Q: What is the target?

A: It is 4-hydroxybenzoyl-CoA thioesterase from Pseudomonadota, and the binder is a 94-residue minibinder. Every structure and outcome here comes from a computer prediction of the interface, not from measurement.

Q: These are the starting sequences.

Target: MRSETVELEIPFHDVDSLQIVWHGHYAKYFEIARCKLLDSISYNYRDMEKSGYSWPIVEMKSKFIRPLSFGQKIRVTASIVEWENRLKIKYLIQDADSGQKLSQGYTTQMAVVIATGETCYESPAILRSLIDNTASNTARNTVSTTENDND

Binder: SGIYMAILYGESIVIDFSKYKNEEEAEREFDRKLDKMIRKLKEEFSSSSSSSDDSGDGSRRFTKALEKARKRFKKEFKEDLREWWEEEEEERRQ

Folding the sequences together gives this model.
């Protein structure tokens, strides 16, 4: 499972109006971590476009465990948890100093063929290949019949 | 303090757990909002859906996906609500 963490400081204008944070603000924090995560597998949004796919977000959930304060330093960890039929990324937001959980959530993206607008219900092979290549995989003794039978 | 937010295809539900006297009241309100959201999405998606299922019924596949999302959100909401309520009980005991 791939994950990346970014550290952010909460700007003054993000939290001073109401206790409720609009999903746009958390989408912004999630997006920063997501971009770092996608860079780590060499599949950022530019790479996605080059591969012929857009990846709209079709679902998002966030739960606000503790309020955020302006000036607070937070860590946002993004982890890929599903990739076979859709790209699901989970997020954890913690206070950077104490490690206290502040928020959790996820986003789900589906590949859309740019040329036709068709939604892919199986993720493009490029995504699986990139995740497999960048995984710390300890390739088990996967053997085909006669040729690679070297365990 | 106890804010819950769920977004599906641009539609949102926001619940403040602290505004309810008990779990049953919060759960009823969430269920009401969730039913409304699912109905609205069924109406909106039928005009913009692009699907290649074998029966040619993209509306059916989308409806099935929305029902799965409904079940998932209900389960997640119950878990988050219970966790919040347990934390409130523990704080009250100090």
């Amino acid at each position: 499972m791939r994950s990346e963490t970014v550290e952010l400081e909460i700007p003054f204008h993000d939290v001073d109006s109401l206790q409720i944070v609009w999903h746009g603000h958390y989408a912004k924090y999630f997006e920063i971590a997501r971009c770092k995560l996608l860079d780590s597998i060499s599949y950022n949004y530019r790479d996605m476009e080059k591969s012929g796919y857009s990846w709209p977000i079709v679902e998002m959930k966030s739960k606000f465990i503790r309020p955020l304060s302006f000036g607070q330093k937070i860590r946002v960890t993004a982890s890929i948890v599903e990739w076979e039929n859709r790209l699901k990324i989970k997020y954890l937001i913690q206070d950077a100093d104490s490690g206290q959980k502040l928020s959790q959530g996820y986003t789900t993206q589906m590949a859309v063929v740019i040329a036709t607008g068709e939604t892919c219900y199986e993720s493009p092979a490029i995504l699986r290949s990139l995740i497999d290549n960048t995984a710390s995989n300890t390739a088990r003794n996967t053997v085909s019949t006669t040729e690679n039978d070297n365990d | 303090s106890g804010i819950y937010m769920a977004i599906l295809y641009g539609e949102s539900i926001v619940i403040d757990f602290s505004k309810y006297k008990n779990e049953e009241e919060a759960e009823r309100e969430f269920d009401r909002k969730l039913d409304k959201m699912i109905r609205k999405l069924k109406e909106e998606f039928s005009s913009s859906s692009s699907s290649s299922d074998d029966s040619g019924d993209g509306s059916r596949r989308f409806t099935k996906a929305l029902e799965k999302a409904r079940k998932r959100f209900k389960k997640e909401f119950k878990e988050d609500l219970r966790e919040w309520w347990e934390e409130e009980e523990e704080e009250r005991r100090q």

Where is the site?

A: It centres on the target strand from Val58 to Phe64, with His23, Lys88, Tyr106, Met110 and Tyr121 around it. The binder's first strand pairs with that strand through backbone hydrogen bonds, and its second helix lies alongside.

Q: Up, down or flat: how does binder Ile3 to Leu affect predicted binding?

A: Up. In the first strand, Ile3 makes a backbone hydrogen bond to target Phe64 and rests against it. Leucine keeps both contacts and also reaches target His23. Branching farther from the backbone may fit it better between the two rings. This mutant becomes the running best.

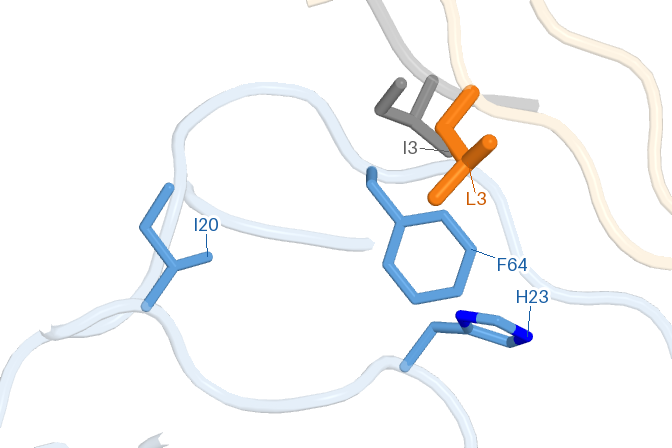
Binder Ile3 to Leu near target Ile20, His23 and Phe64, with the old side chain gray, the new one orange and target residues blue. These views use one predicted model apiece and draw its polar contacts as dashes; only those that persist from model to model count as bonds in the text.

Q: Is binder Leu8 to Gln worth it?

A: Probably not; binding is predicted to fall sharply. Leu8, in the same strand, lies against target Glu59, but with glutamine the binder has no reliable placement on the target. A polar amide may be a poor substitute for a hydrophobic side chain here. Leucine stays.

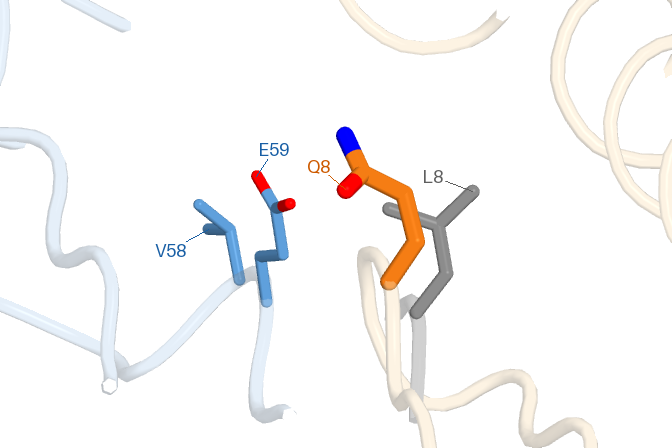
Binder Leu8 to Gln, with target Val58 and Glu59.

Q: Keep, cut or indifferent on binder Arg61 to Lys?

A: Keep; predicted binding improves. This residue in the second helix leans on target Tyr121 both before and after, and the charge stays positive. The slimmer lysine may settle more easily by the ring, but the contacts do not explain the gain. It joins Leu3 in the running best.

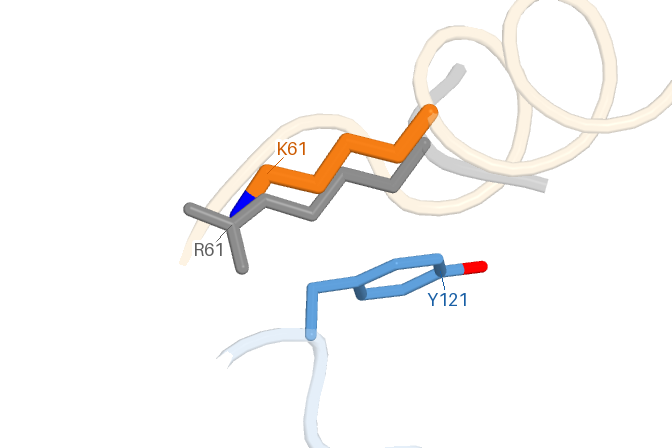
Binder Arg61 to Lys, with target Tyr121.

Q: Is binder Tyr9 to Val beneficial, detrimental or neutral?

A: Strongly detrimental, by prediction. Tyr9, in the loop just past the first strand, covers target Val58 and makes a backbone hydrogen bond to it. With valine, no dependable complex emerges. Losing the broad aromatic ring probably contributes, and tyrosine is retained.

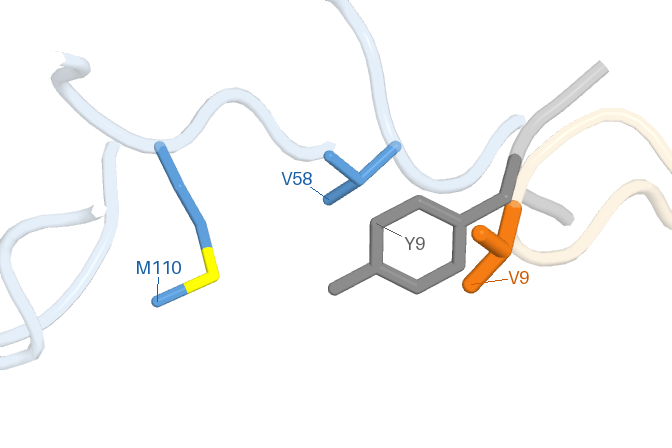
Binder Tyr9 to Val, with target Val58 and Met110.

Q: Which way does predicted binding go with binder Phe62 to Pro?

A: Far down. Phe62 only grazes target Tyr121, and proline has no lasting contact with the target. So small a loss suggests the trouble lies within the binder. Proline lacks the backbone NH that a helix needs, and it may distort the second helix. The replacement is dropped.

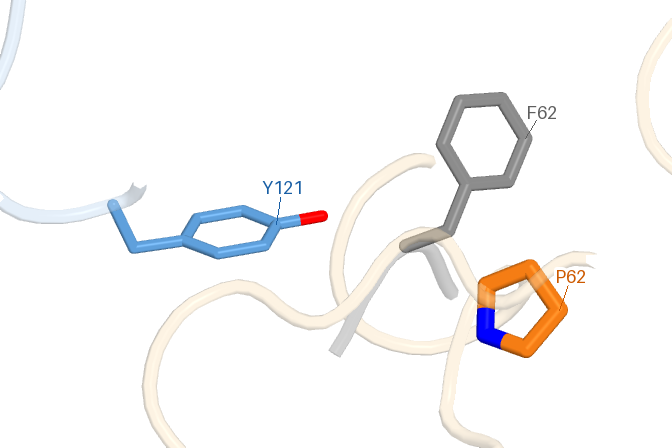
Binder Phe62 to Pro, with target Tyr121.

Q: What about binder Ala65 to Leu? Worth making?

A: Probably not; weaker binding is expected. Ala65, in the second helix, hardly reaches target Tyr121, whereas leucine presses against both Tyr121 and Met110. Elsewhere, binder Tyr4 loses touch with target Lys63. The added hydrophobic contact may come at the cost of a shifted fit, and alanine remains in the running best.

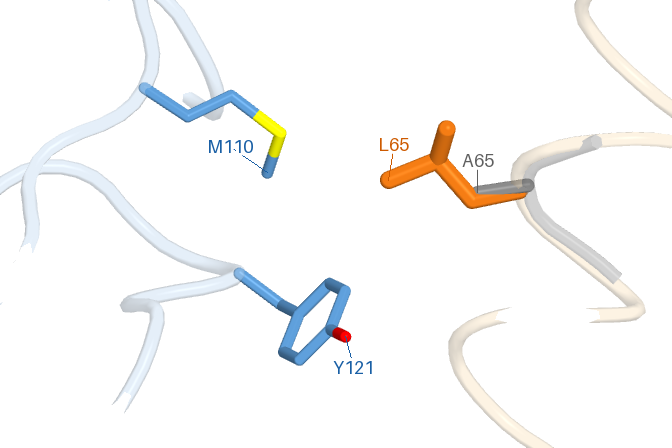
Binder Ala65 to Leu, with target Met110 and Tyr121.

Q: What is your call on binder Ile7 to Met?

A: Keep; binding is predicted to improve. Both residues sit against target Met60 and share a backbone hydrogen bond with it, within the strand pairing. Flexible, unbranched methionine may mould itself better to that surface, though the unchanged contacts leave the reason open. Met7 is carried forward.

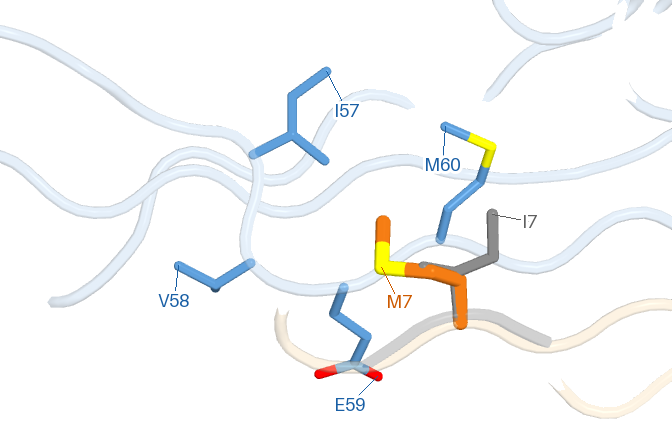
Binder Ile7 to Met, with target Ile57, Val58, Glu59 and Met60.

Q: Which label fits binder Ala65 to Tyr?

A: Beneficial, as modelled. Where alanine just brushes target Tyr121, tyrosine lies against Met110 and Tyr121 and hydrogen-bonds to target Glu59. Binder Met7 also gains contact with target Val58, while binder Val14 loses its packing against target His23. Leucine reaches Met110 and Tyr121 too, so the advantage plausibly comes from the flat ring and its hydroxyl rather than bulk alone. Tyr65 enters the running best.

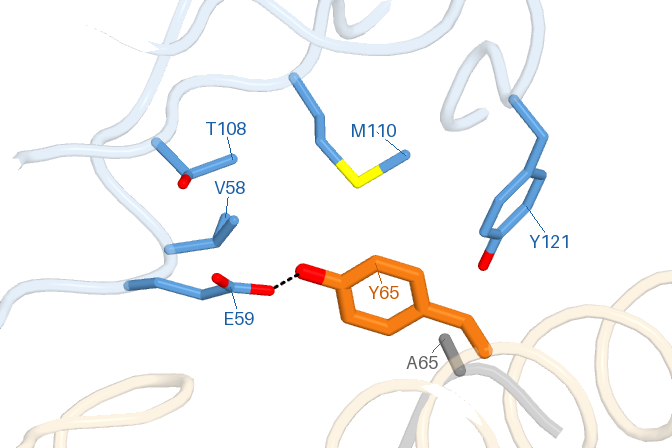
Binder Ala65 to Tyr, with target Val58, Glu59, Thr108, Met110 and Tyr121.

Q: Up, down or flat for binder Tyr9 to Ala?

A: Down, in the prediction. Alanine preserves the backbone hydrogen bond to target Val58 but gives up the packing, and binder Ser1 loses its backbone bond to target Ile65. Both replacements here suggest that the ring matters. Valine's heavier penalty may reflect awkward branching next to the loop backbone, although it is tested in an earlier design. Tyr9 stays.

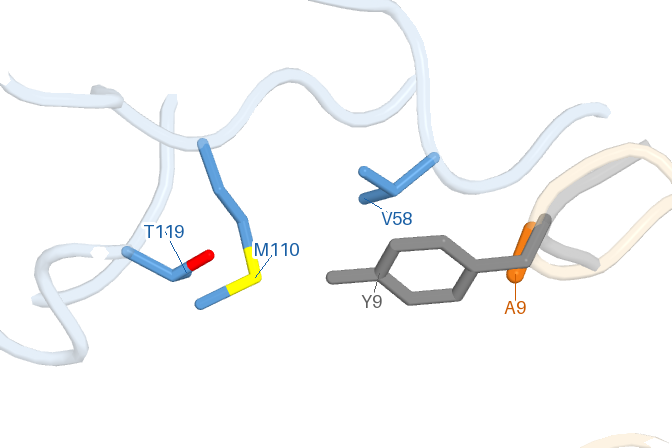
Binder Tyr9 to Ala, with target Val58, Met110 and Thr119.

Q: Would binder Met5 to Glu be worthwhile?

A: Not for binding; little change is expected. Met5, in the first strand, touches target Met60 and Phe64 and makes a backbone hydrogen bond to Ser62. Glutamate loses the Met60 contact but holds the other two, which seems to be enough. The running best keeps methionine.

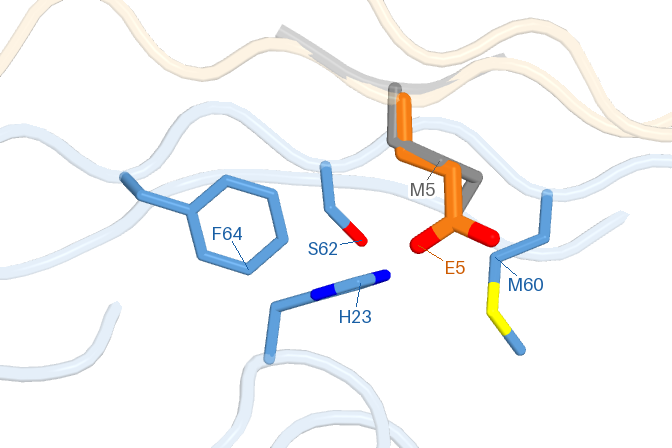
Binder Met5 to Glu, with target His23, Met60, Ser62 and Phe64.

Q: Keep, cut or indifferent on binder Asp80 to Asn?

A: Cut; predicted binding worsens. From the second helix, Asp80 forms salt bridges with target Lys61 and Lys63. Asparagine, similar in size but uncharged, loses both and only skims Lys63. Binder Tyr4 also parts from that lysine. New contacts appear, from binder Met5 to target Ser62 and from binder Ala6 and Phe73 to target Lys61, but they apparently cannot make up for the missing charge.

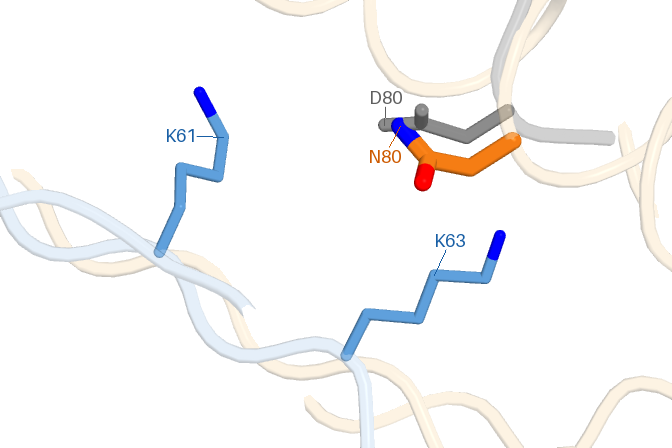
Binder Asp80 to Asn, with target Lys61 and Lys63.

Q: How would you label binder Phe73 to Met?

A: Neutral, by prediction. Phe73, in the second helix, rests on target Glu59, while methionine makes no persistent contact with the target. That particular contact therefore seems dispensable. With nothing gained, phenylalanine stays.

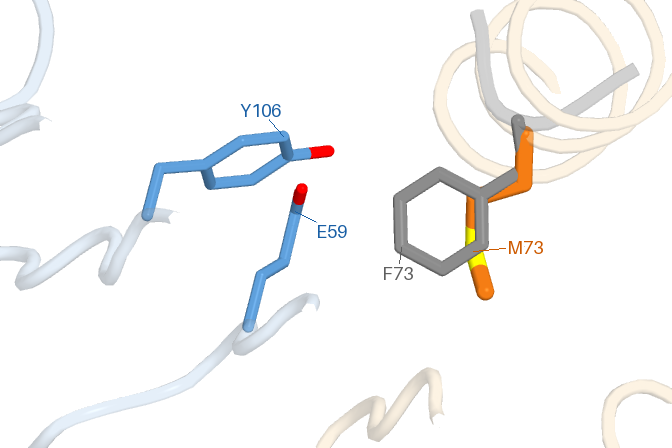
Binder Phe73 to Met, with target Glu59 and Tyr106.

Q: Does binder Val14 to Pro send predicted binding up, down or nowhere?

A: It stays about flat. Val14, in the second strand, has only a glancing contact with target His23, and proline loses even that. Proline often disrupts strands, but this peripheral position appears to tolerate it. The running best is unchanged.

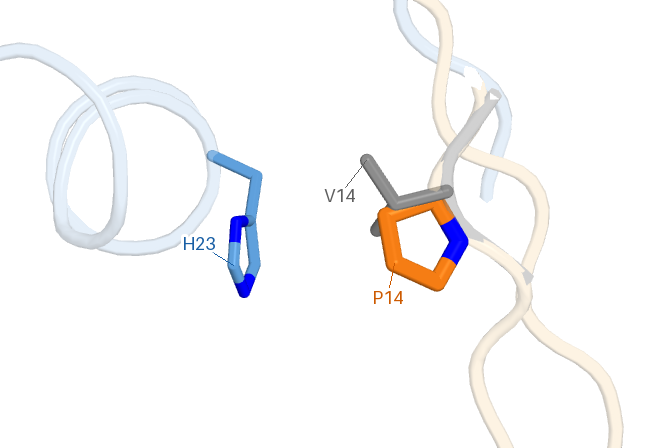
Binder Val14 to Pro, with target His23.

Q: Is binder Ala69 to Glu worth it?

A: Probably not; binding is predicted to fall. Ala69, in the second helix, scarcely meets target Glu59. Glutamate gains a salt bridge to target Arg86, but it also brings its negative charge up against Glu59, and binder Arg72 loses its salt bridge to that residue. The repulsion and the lost pair likely outweigh the new one, so alanine stays.

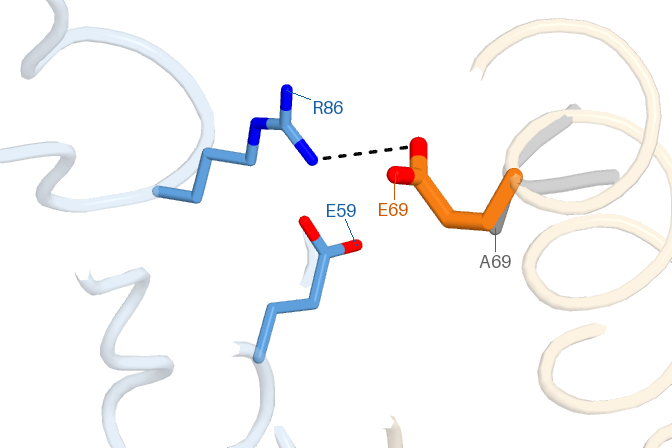
Binder Ala69 to Glu, with target Glu59 and Arg86.

Q: Your call on binder Phe73 to Leu?

A: Cut; modelled binding weakens. Leucine gives up phenylalanine's contact with target Glu59 and only brushes target Tyr106. Methionine loses the Glu59 contact without penalty, so that alone is no explanation. Leucine's shorter, branched shape may fit less well between the binder's helix and the target.

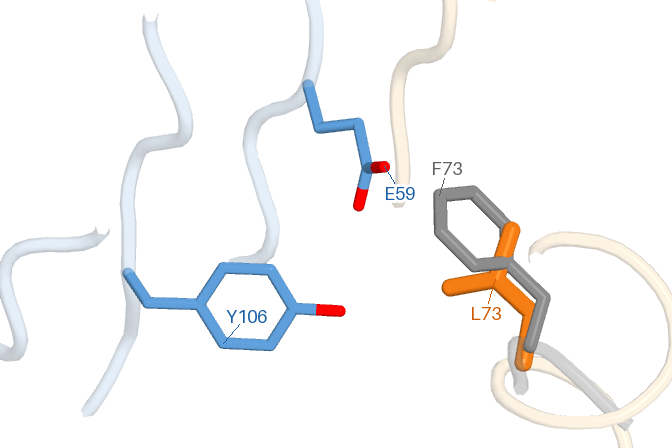
Binder Phe73 to Leu, with target Glu59 and Tyr106.

Q: Beneficial, detrimental or neutral for binder Ala6 to Glu?

A: The prediction is neutral. Ala6, in the first strand, lightly touches target Met60 and Lys61. Glutamate lies along that lysine and hydrogen-bonds to target Tyr106. The cost of taking a charged group out of water may cancel the benefit. It is not carried forward.

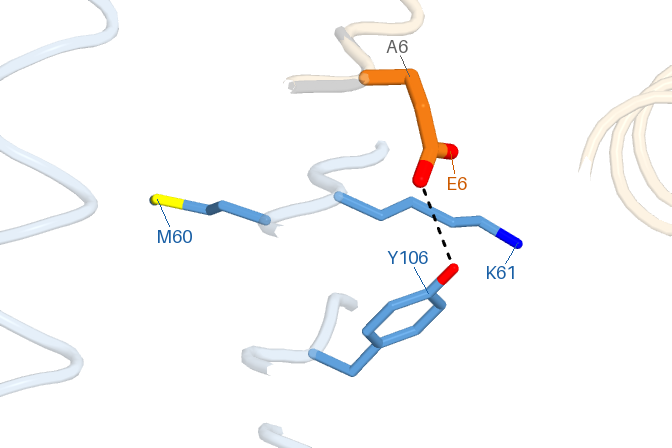
Binder Ala6 to Glu, with target Met60, Lys61 and Tyr106.

Q: Up, down or flat with binder Glu76 to Lys?

A: Down, as predicted binding goes. Glu76, in the second helix, forms salt bridges with target Lys61 and Lys88, and both touches and hydrogen-bonds to Tyr106. Lysine loses all of this and merely lies against target Lys61. A positive charge probably suits this lysine-rich patch poorly, and glutamate stays.

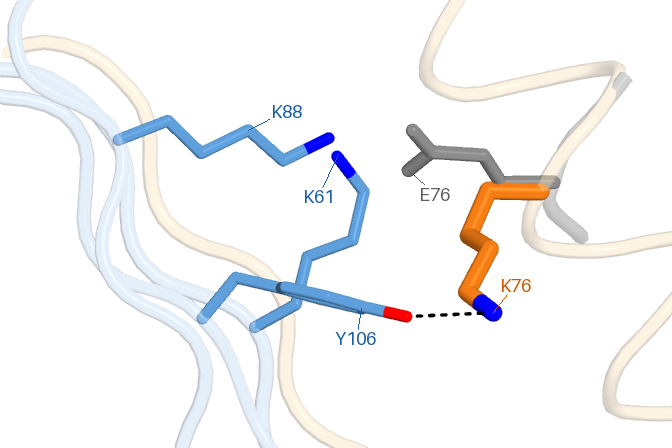
Binder Glu76 to Lys, with target Lys61, Lys88 and Tyr106.

Q: Which design is best overall?

A: The one carrying Ile3 to Leu, Ile7 to Met, Arg61 to Lys and Ala65 to Tyr. It is predicted to bind far better than the starting design, with a confidently modelled interface.

Its sequence is: SGLYMAMLYGESIVIDFSKYKNEEEAEREFDRKLDKMIRKLKEEFSSSSSSSDDSGDGSRKFTKYLEKARKRFKKEFKEDLREWWEEEEEERRQ

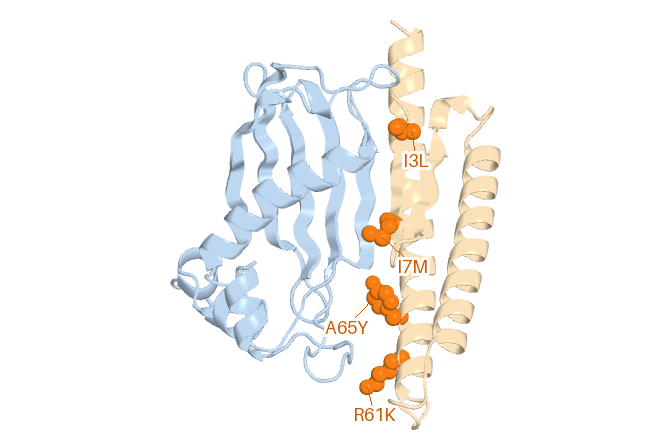
The whole final complex, with the target pale blue, the binder pale orange and side chains that differ from the start as orange spheres.

Q: What does this target want from a binder?

A: The predictions favor a strand that pairs with target Val58, Met60, Ser62 and Phe64 through the backbone of binder positions 9, 7, 5 and 3. Hydrophobic and aromatic side chains support that pairing: Leu3 by target Phe64, Met7 by Met60, Leu8 by Glu59 and Tyr9 over Val58.

On the binder's helix, they favor Lys61 against target Tyr121, and Tyr65 reaching target Met110, Tyr121 and Glu59. Binder Glu76 and Asp80 supply negative charge for target Lys61, Lys63 and Lys88. Binder Arg72 and Glu83 also form salt bridges, to target Glu59 and Lys63 respectively, though neither is tested directly. Binder positions 5, 6 and 14 tolerate the replacements tried, and 73 accepts phenylalanine or methionine.

The predictions argue against glutamine at binder position 8, small side chains at 9, proline at 62 and leucine at 65 or 73. They also disfavor an acid at 69, beside target Glu59, and the loss of negative charge at 76 or 80, facing the target's lysines.